The target is a TF-B3 domain-containing protein: MEKIFTKKLNNIDIERRIVLSENLIKGFPRGHEEYLKFKDEDGRVWTFRCRVPPGGSSRPALSGDWFVFVRSKQLKVGDVIEIALDREKDRSGVDQFTIRFKKQLDR

The starting binder is a nanobody, numbered sequentially along its chain: QLQLVESGGGLVQAGGSMRLSCAASRNVFLYSMGWHRQAPGKQRELVAKIILNITNYADSVKGRFTISRDNTKNTVYLQMNSLKVEDTAVYYCAAFVPSTDEFYWGQGTQVTVSS

Predicted complex (target, then binder):
Amino acid sequence: MEKIFTKKLNNIDIERRIVLSENLIKGFPRGHEEYLKFKDEDGRVWTFRCRVPPGGSSRPALSGDWFVFVRSKQLKVGDVIEIALDREKDRSGVDQFTIRFKKQLDR
Amino acid sequence: QLQLVESGGGLVQAGGSMRLSCAASRNVFLYSMGWHRQAPGKQRELVAKIILNITNYADSVKGRFTISRDNTKNTVYLQMNSLKVEDTAVYYCAAFVPSTDEFYWGQGTQVTVSS
């Protein structure tokens, strides 16, 4: 399991879209979009739209079913998400994005 | 509809170096791009792969081979150093598309390492 992105969720992430780090998606063309499959800890597959907005920010963002994921998992501001790559070293070329979260229950 | 074209293969002496190129017909930044090889009488095996900027290598080539990419040219490279006779194989460029679970393959390029 290779961790690629961890973020403490803010209001924009919960309500609109989650912006990814620039270093993660270096070279991703503006206006280009791709649909990516993410597997959660229960084995459910979520399809998020990954896109760099044409104006303003040059950083990729996940949207589309992202909002459904947020509501389904009851994610709130302060919760942490982790995106990782599950690389099957025994299998030729197959990679699977994964998404996990940690509720902010302890302070 | 993704086309992959390999180039750069040929004959090289053991201990030498060679660079393979794989040109893609469109942007592949979010795909798992890789090099696989098939030696005579053996099954095809993964050599190296890259997705985003995350790389992985087979143990047999670690430290000798480097996968890289140029997203402005939609091109993936395999730099092969300290080549051994056992590296002799047909090398294939491959793309795994995580959103569709599909593989796309090039036609392969022969690499022959002579003693």

Every structure and every effect on binding here comes from computation, with no experiment behind it.

## Positions 30 and 52

Are L30I and L52V together likely to make the binder stickier? No, likely less sticky, so the starting sequence remains the working design. In CDR1, I30 touches target F28, E34 and L36, just as leucine does. In CDR2, the shorter V52 keeps target F97 but loses I25, suggesting that this hydrophobic patch needs a longer reach.

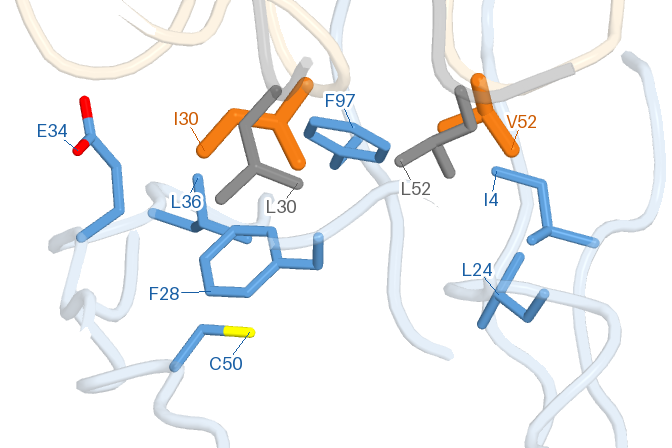
L30I and L52V near target F28, L36 and F97, with old side chains gray, new ones orange and target residues blue. In every panel, a dashed line is a polar contact in that particular model; the discussion ignores those that don't recur across predictions.

## Positions 28 and 52

What should we expect from V28T with L52M? Better predicted binding, and this mutant becomes the working design. Binder residue 28 has no lasting contact either way. M52 keeps target F97 and trades I25 for I4 and L24, while the backbone of binder I54 gains a hydrogen bond to target R87. Long, flexible methionine may fit the patch better, though neither mutation is tested alone.

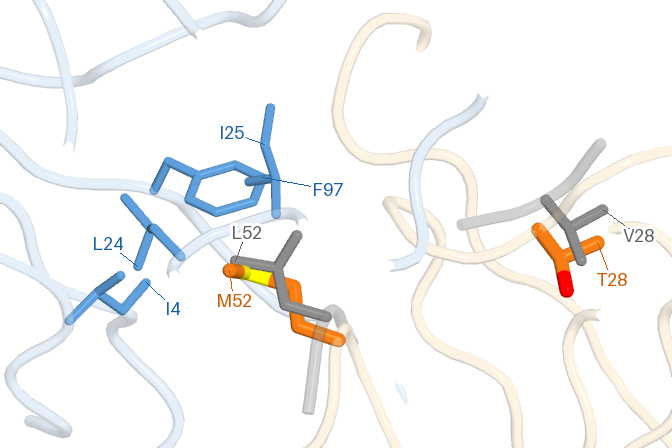
L52M and V28T, with target I4, L24, I25 and F97.

## Positions 27, 51, 54 and 98

After N27I, I51Y, I54W and P98N, how well does the nanobody bind? Probably far less well, and all four are dropped. Beforehand, binder N27 hydrogen-bonds to the target backbone, I54 lies against target E2, I4 and R87, and binder I51 and P98 both touch target F97. Bulky rings and a polar asparagine might disrupt that packing, but the mutant cannot be placed reliably enough to tell.

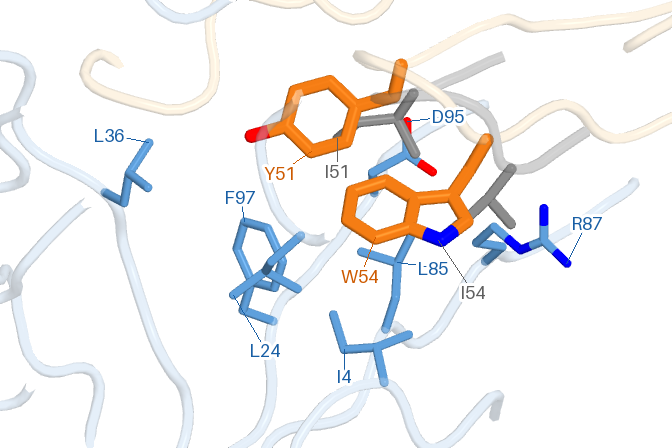
I54W and I51Y near target I4, L85, R87 and F97.

## Positions 32 and 56

True or false: S32T with N56S weakens binding? False, it is predicted to strengthen it, and both mutations are kept. T32 loses serine's hydrogen bond to the backbone of target G93 but still bonds to and rests against D95. Binder residue 56 only grazes the target either way. Threonine's methyl group may steady its hydroxyl, though the contacts show no clear cause.

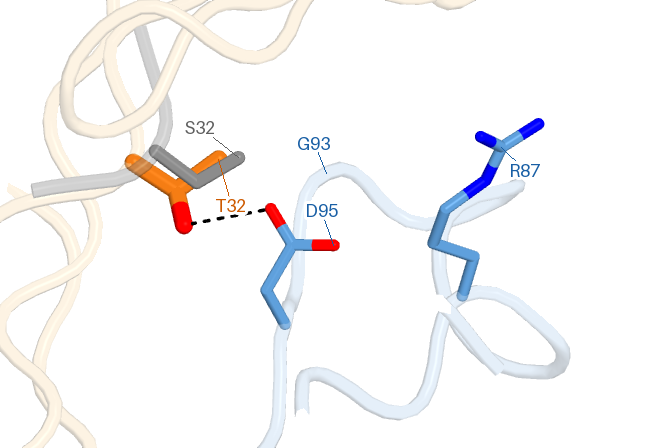
S32T beside target R87, G93 and D95.

## Positions 32, 52, 56 and 103

True or false: a mutant with T32S, M52V, S56Y and F103Y would outperform the working design? False, it is predicted to fall far short and is discarded. It shortens the side chains facing target D95 and F97, enlarges a peripheral one, and adds a hydroxyl to the ring lying on target G93 and V94. With no dependable model of the complex, we cannot assign the blame.

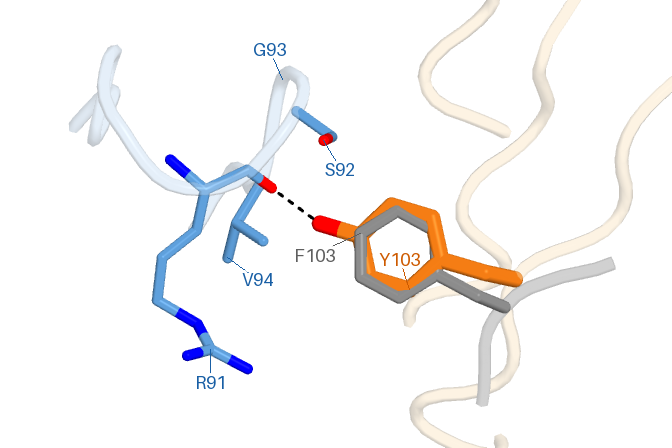
F103Y beside the target loop from R91 to V94.

## Positions 27 and 30

Are N27L and L30Y likely to tighten the binder's hold? No, they likely loosen it, and neither stays. L27 touches target F28, P29 and H32, but lacks asparagine's hydrogen bond to the G27 backbone. Y30 adds target C50, while neighbouring binder Y31 loses its hydrogen bond and packing with target E34. The extra packing may not repay the lost polar contacts.

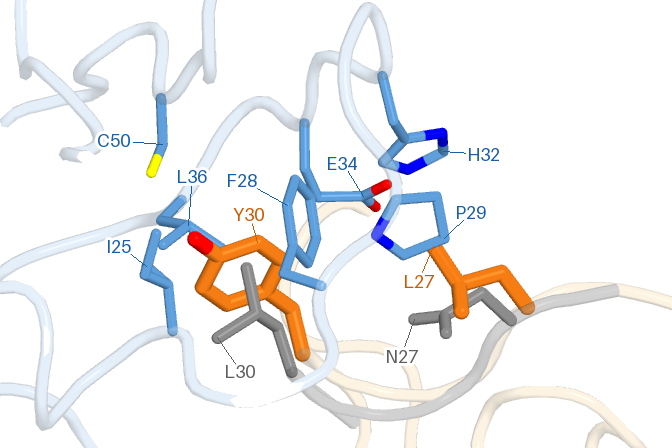
L30Y and N27L among target F28, P29, H32, E34 and C50.

## Positions 29 and 31

What is the expected effect of F29L with Y31L? Essentially none, so the working design stands. L29 covers target I25, G27 and F28 as phenylalanine does. L31 gives up tyrosine's hydrogen bond to target E34, but binder R26 forms a salt bridge with that glutamate, which may compensate.

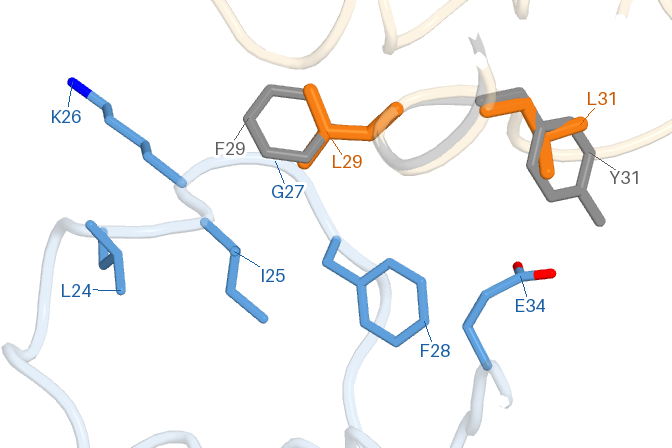
F29L and Y31L near target I25, G27, F28 and E34.

## Positions 96 and 99

How well does the binder hold on after F96L and S99F? Probably far worse than before, so we leave both behind. In the working design's CDR3, F96 rests on target V94, and S99 hydrogen-bonds with the target strand at Y35 and K37. Phenylalanine lacks serine's hydroxyl and could crowd that strand, but the mutant's placement is too uncertain to confirm this.

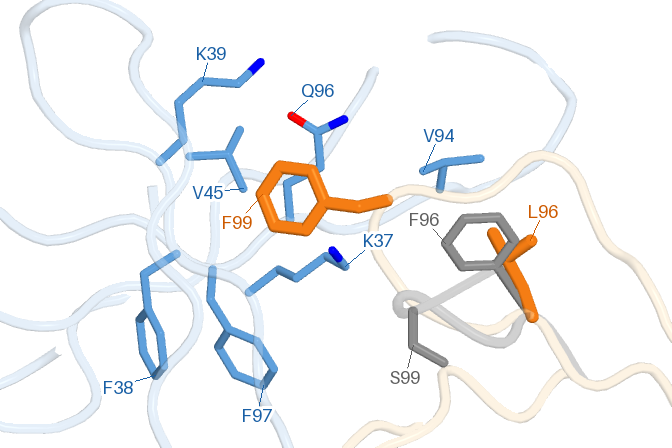
S99F and F96L near target K37, V94 and F97, with the old binder laid onto the new pose.

## Positions 29, 33, 102 and 103

True or false: F29L, M33I, E102R and F103L make a weaker binder? False, predicted binding improves, and all four join the working design. L29 keeps the same partners, I33 and R102 make no lasting contact, and L103 leaves target G93 and V94 to brush S92. Meanwhile binder T32 gains a hydrogen bond to the backbone of target D95, and binder I51 settles against that aspartate. The benefit may therefore be indirect, and no single mutation can claim it.

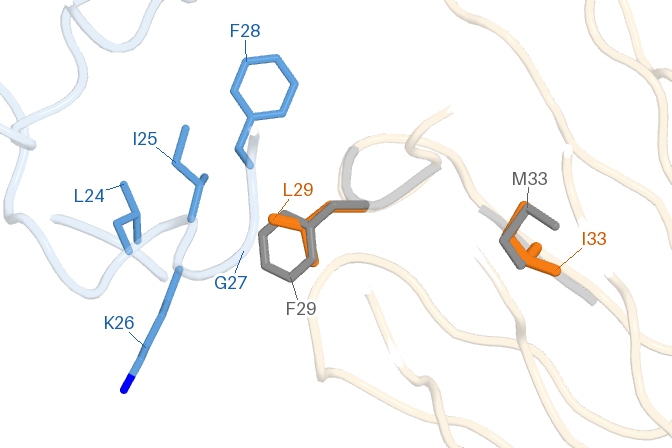
F29L and M33I, with the target loop from L24 to F28.

## Positions 49 and 55

Would K49Y with T55H outperform the working design? No, it is predicted to do far worse and is set aside. Binder K49 forms a salt bridge with target D95 and bonds to the G93 backbone, whereas binder T55 holds target R87 through its own backbone. Losing the positive charge is a plausible cause, although no trustworthy arrangement emerges for the mutant.

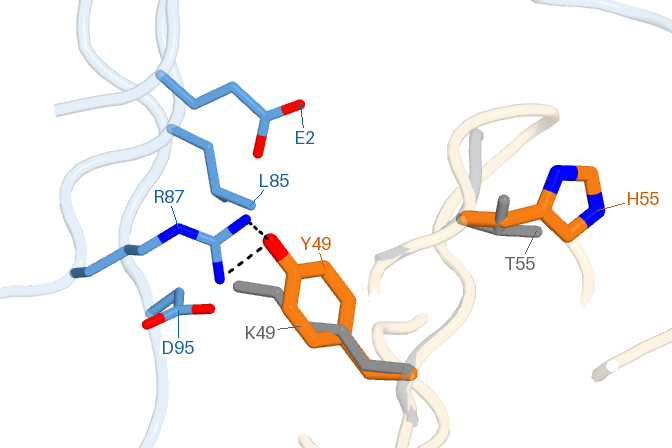
K49Y and T55H near target R87 and D95, with the old binder laid onto the new pose.

## Positions 32 and 56 again

Is T32S with S56L likely to make the binder stickier? No, likely far less sticky, and neither is kept. Serine removes a methyl group beside target D95, and leucine puts a greasy side chain where binder S56 only skims target R87. These changes look modest, yet the mutant has no reliable docked position, and the contacts do not explain so large a loss.

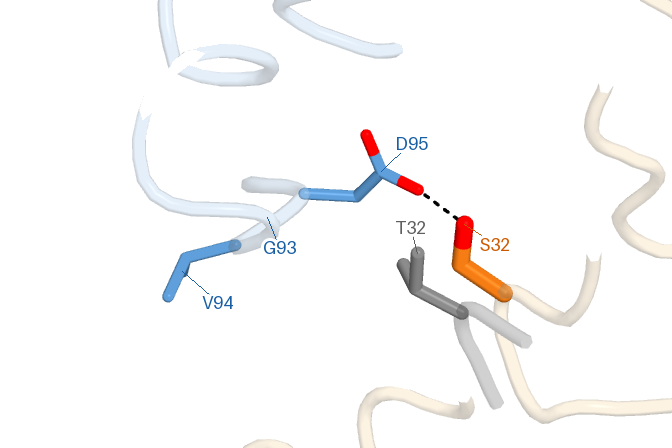
T32S beside target G93, V94 and D95.

## Positions 51 and 56

Briefly, what should I51H with S56D do to binding? The pair is expected to diminish it, so the working design stays. H51 retains isoleucine's packing and adds a hydrogen bond to target D95, while D56 gains a salt bridge with target K89. However, binder T32 loses its packing and side-chain bond with D95. Histidine may be competing for an aspartate that is already well served.

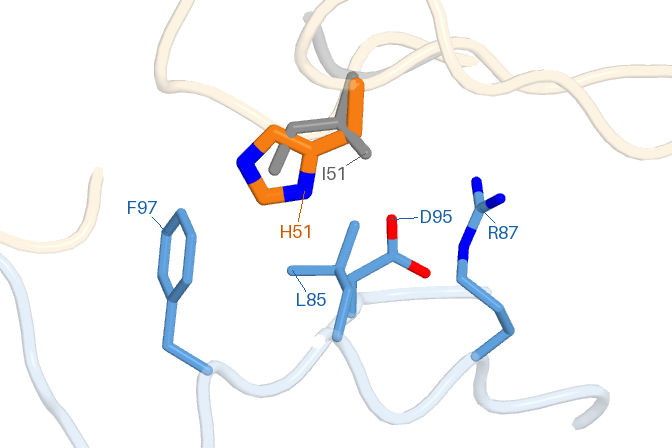
I51H among target L85, R87, D95 and F97.

## Positions 30, 49, 54 and 103

After L30V, K49D, I54N and L103H, how well does the nanobody bind? Probably far less well, and the set is rejected. V30 and H103 keep their predecessors' contacts, and N54 adds hydrogen bonds to target E2 and R87. D49 pairs with target R87 and K89, but now sets a negative charge against D95, on which binder T32 also loosens its grip. That repulsion is the leading suspect.

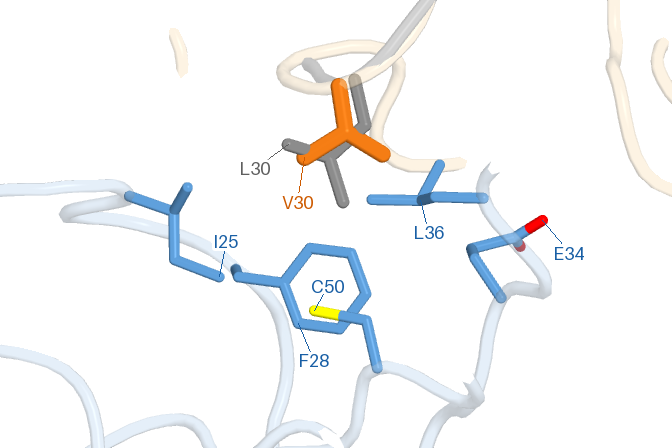
L30V among target I25, F28, E34 and L36.

## Positions 32, 50, 54 and 99

True or false: T32L, I50E, I54Y and S99I weaken binding? True, the predicted loss is large, and none is carried forward. Leucine has no hydroxyl to offer target D95, and tyrosine adds bulk near target E2 and R87. Binder I50 and S99 have little target contact to lose, though a charge at 50 might disturb the nanobody itself. Without a credible pose, these remain guesses.

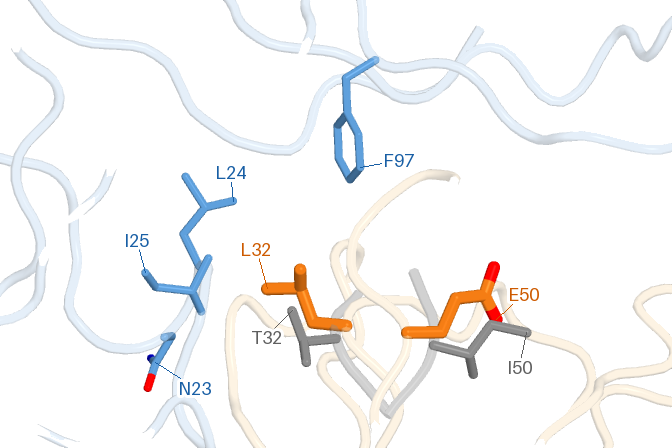
T32L and I50E, with target L24, I25 and F97 and the old binder laid onto the new pose.

## Positions 27 and 56

True or false: N27G with S56R would beat the working design? False, it is predicted to trail far behind and is dropped. Glycine gives up the hydrogen bond to target G27 and the contact with P29, and may make CDR1 floppier. R56 gains a salt bridge with target E2 but presses against the positively charged R87. Either cost could outweigh the new bridge.

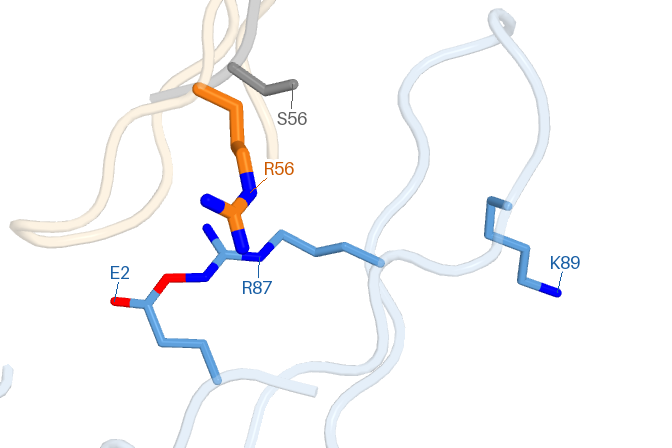
S56R near target E2, R87 and K89.

## Positions 29 and 32

Are L29F and T32S likely to make the binder stickier? No, likely less sticky, so both are discarded. F29 touches the same target residues as leucine. S32 keeps the bonds to target D95 and adds one to the G93 backbone, while binder K49 loses its own bond there. Serine may draw the loop away from lysine, though the contacts do not settle the cause.

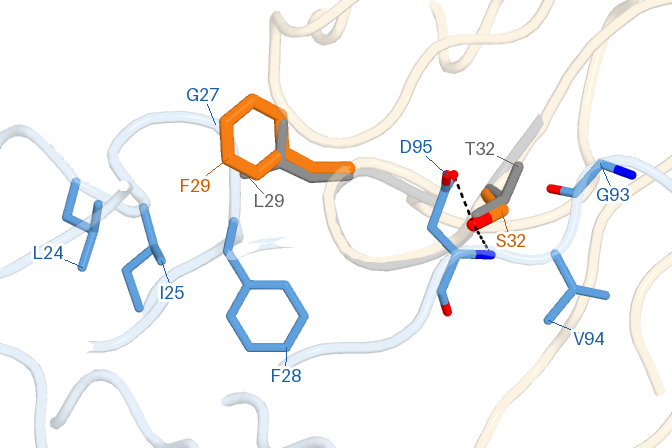
L29F and T32S, with target I25, F28, G93 and D95.

## What does this target want?

The best design carries V28T, F29L, S32T, M33I, L52M, N56S, E102R and F103L. Its interface is modelled with confidence, and it is predicted to bind far better than the start.

Its sequence is: QLQLVESGGGLVQAGGSMRLSCAASRNTLLYTIGWHRQAPGKQRELVAKIIMNITSYADSVKGRFTISRDNTKNTVYLQMNSLKVEDTAVYYCAAFVPSTDRLYWGQGTQVTVSS

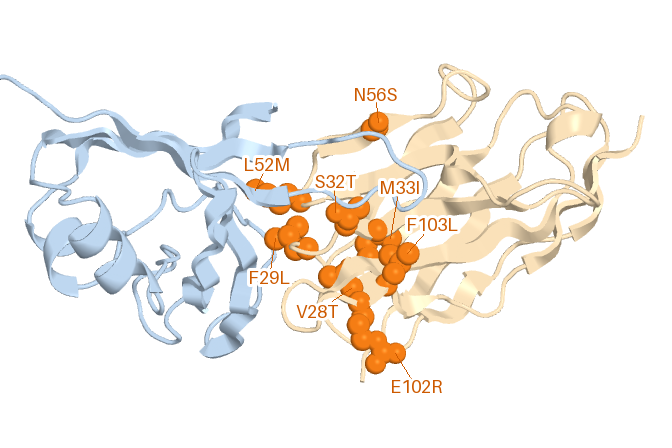
The final complex, with the target pale blue, the binder pale orange and side chains that differ from the start as orange spheres.

The predictions favor a binder that grips target D95 with a positive K49 and a small, hydroxyl-bearing residue at 32, preferably threonine. Beside this polar centre they favor hydrophobic side chains: I51 against target L85 and F97, a long M52 against target L24 and F97, F96 on target V94, and P98 on target L36. The backbones of binder I54 and T55 hold target R87.

In CDR1, they favor leucines at 29 and 30 over the target's I25 and F28, though phenylalanine makes the same contacts at 29. Hydrogen bonds flank this patch, from binder N27 to target G27 and from the seemingly more replaceable Y31 to target E34.

They disfavor mutants that remove the charge at 49, shorten 52 to valine, replace N27, or put large aromatic rings at 51, 54 or 99. New salt bridges from position 56 do not rescue a mutant that loses established contacts. Because every mutant carries several mutations, each of these preferences remains an inference.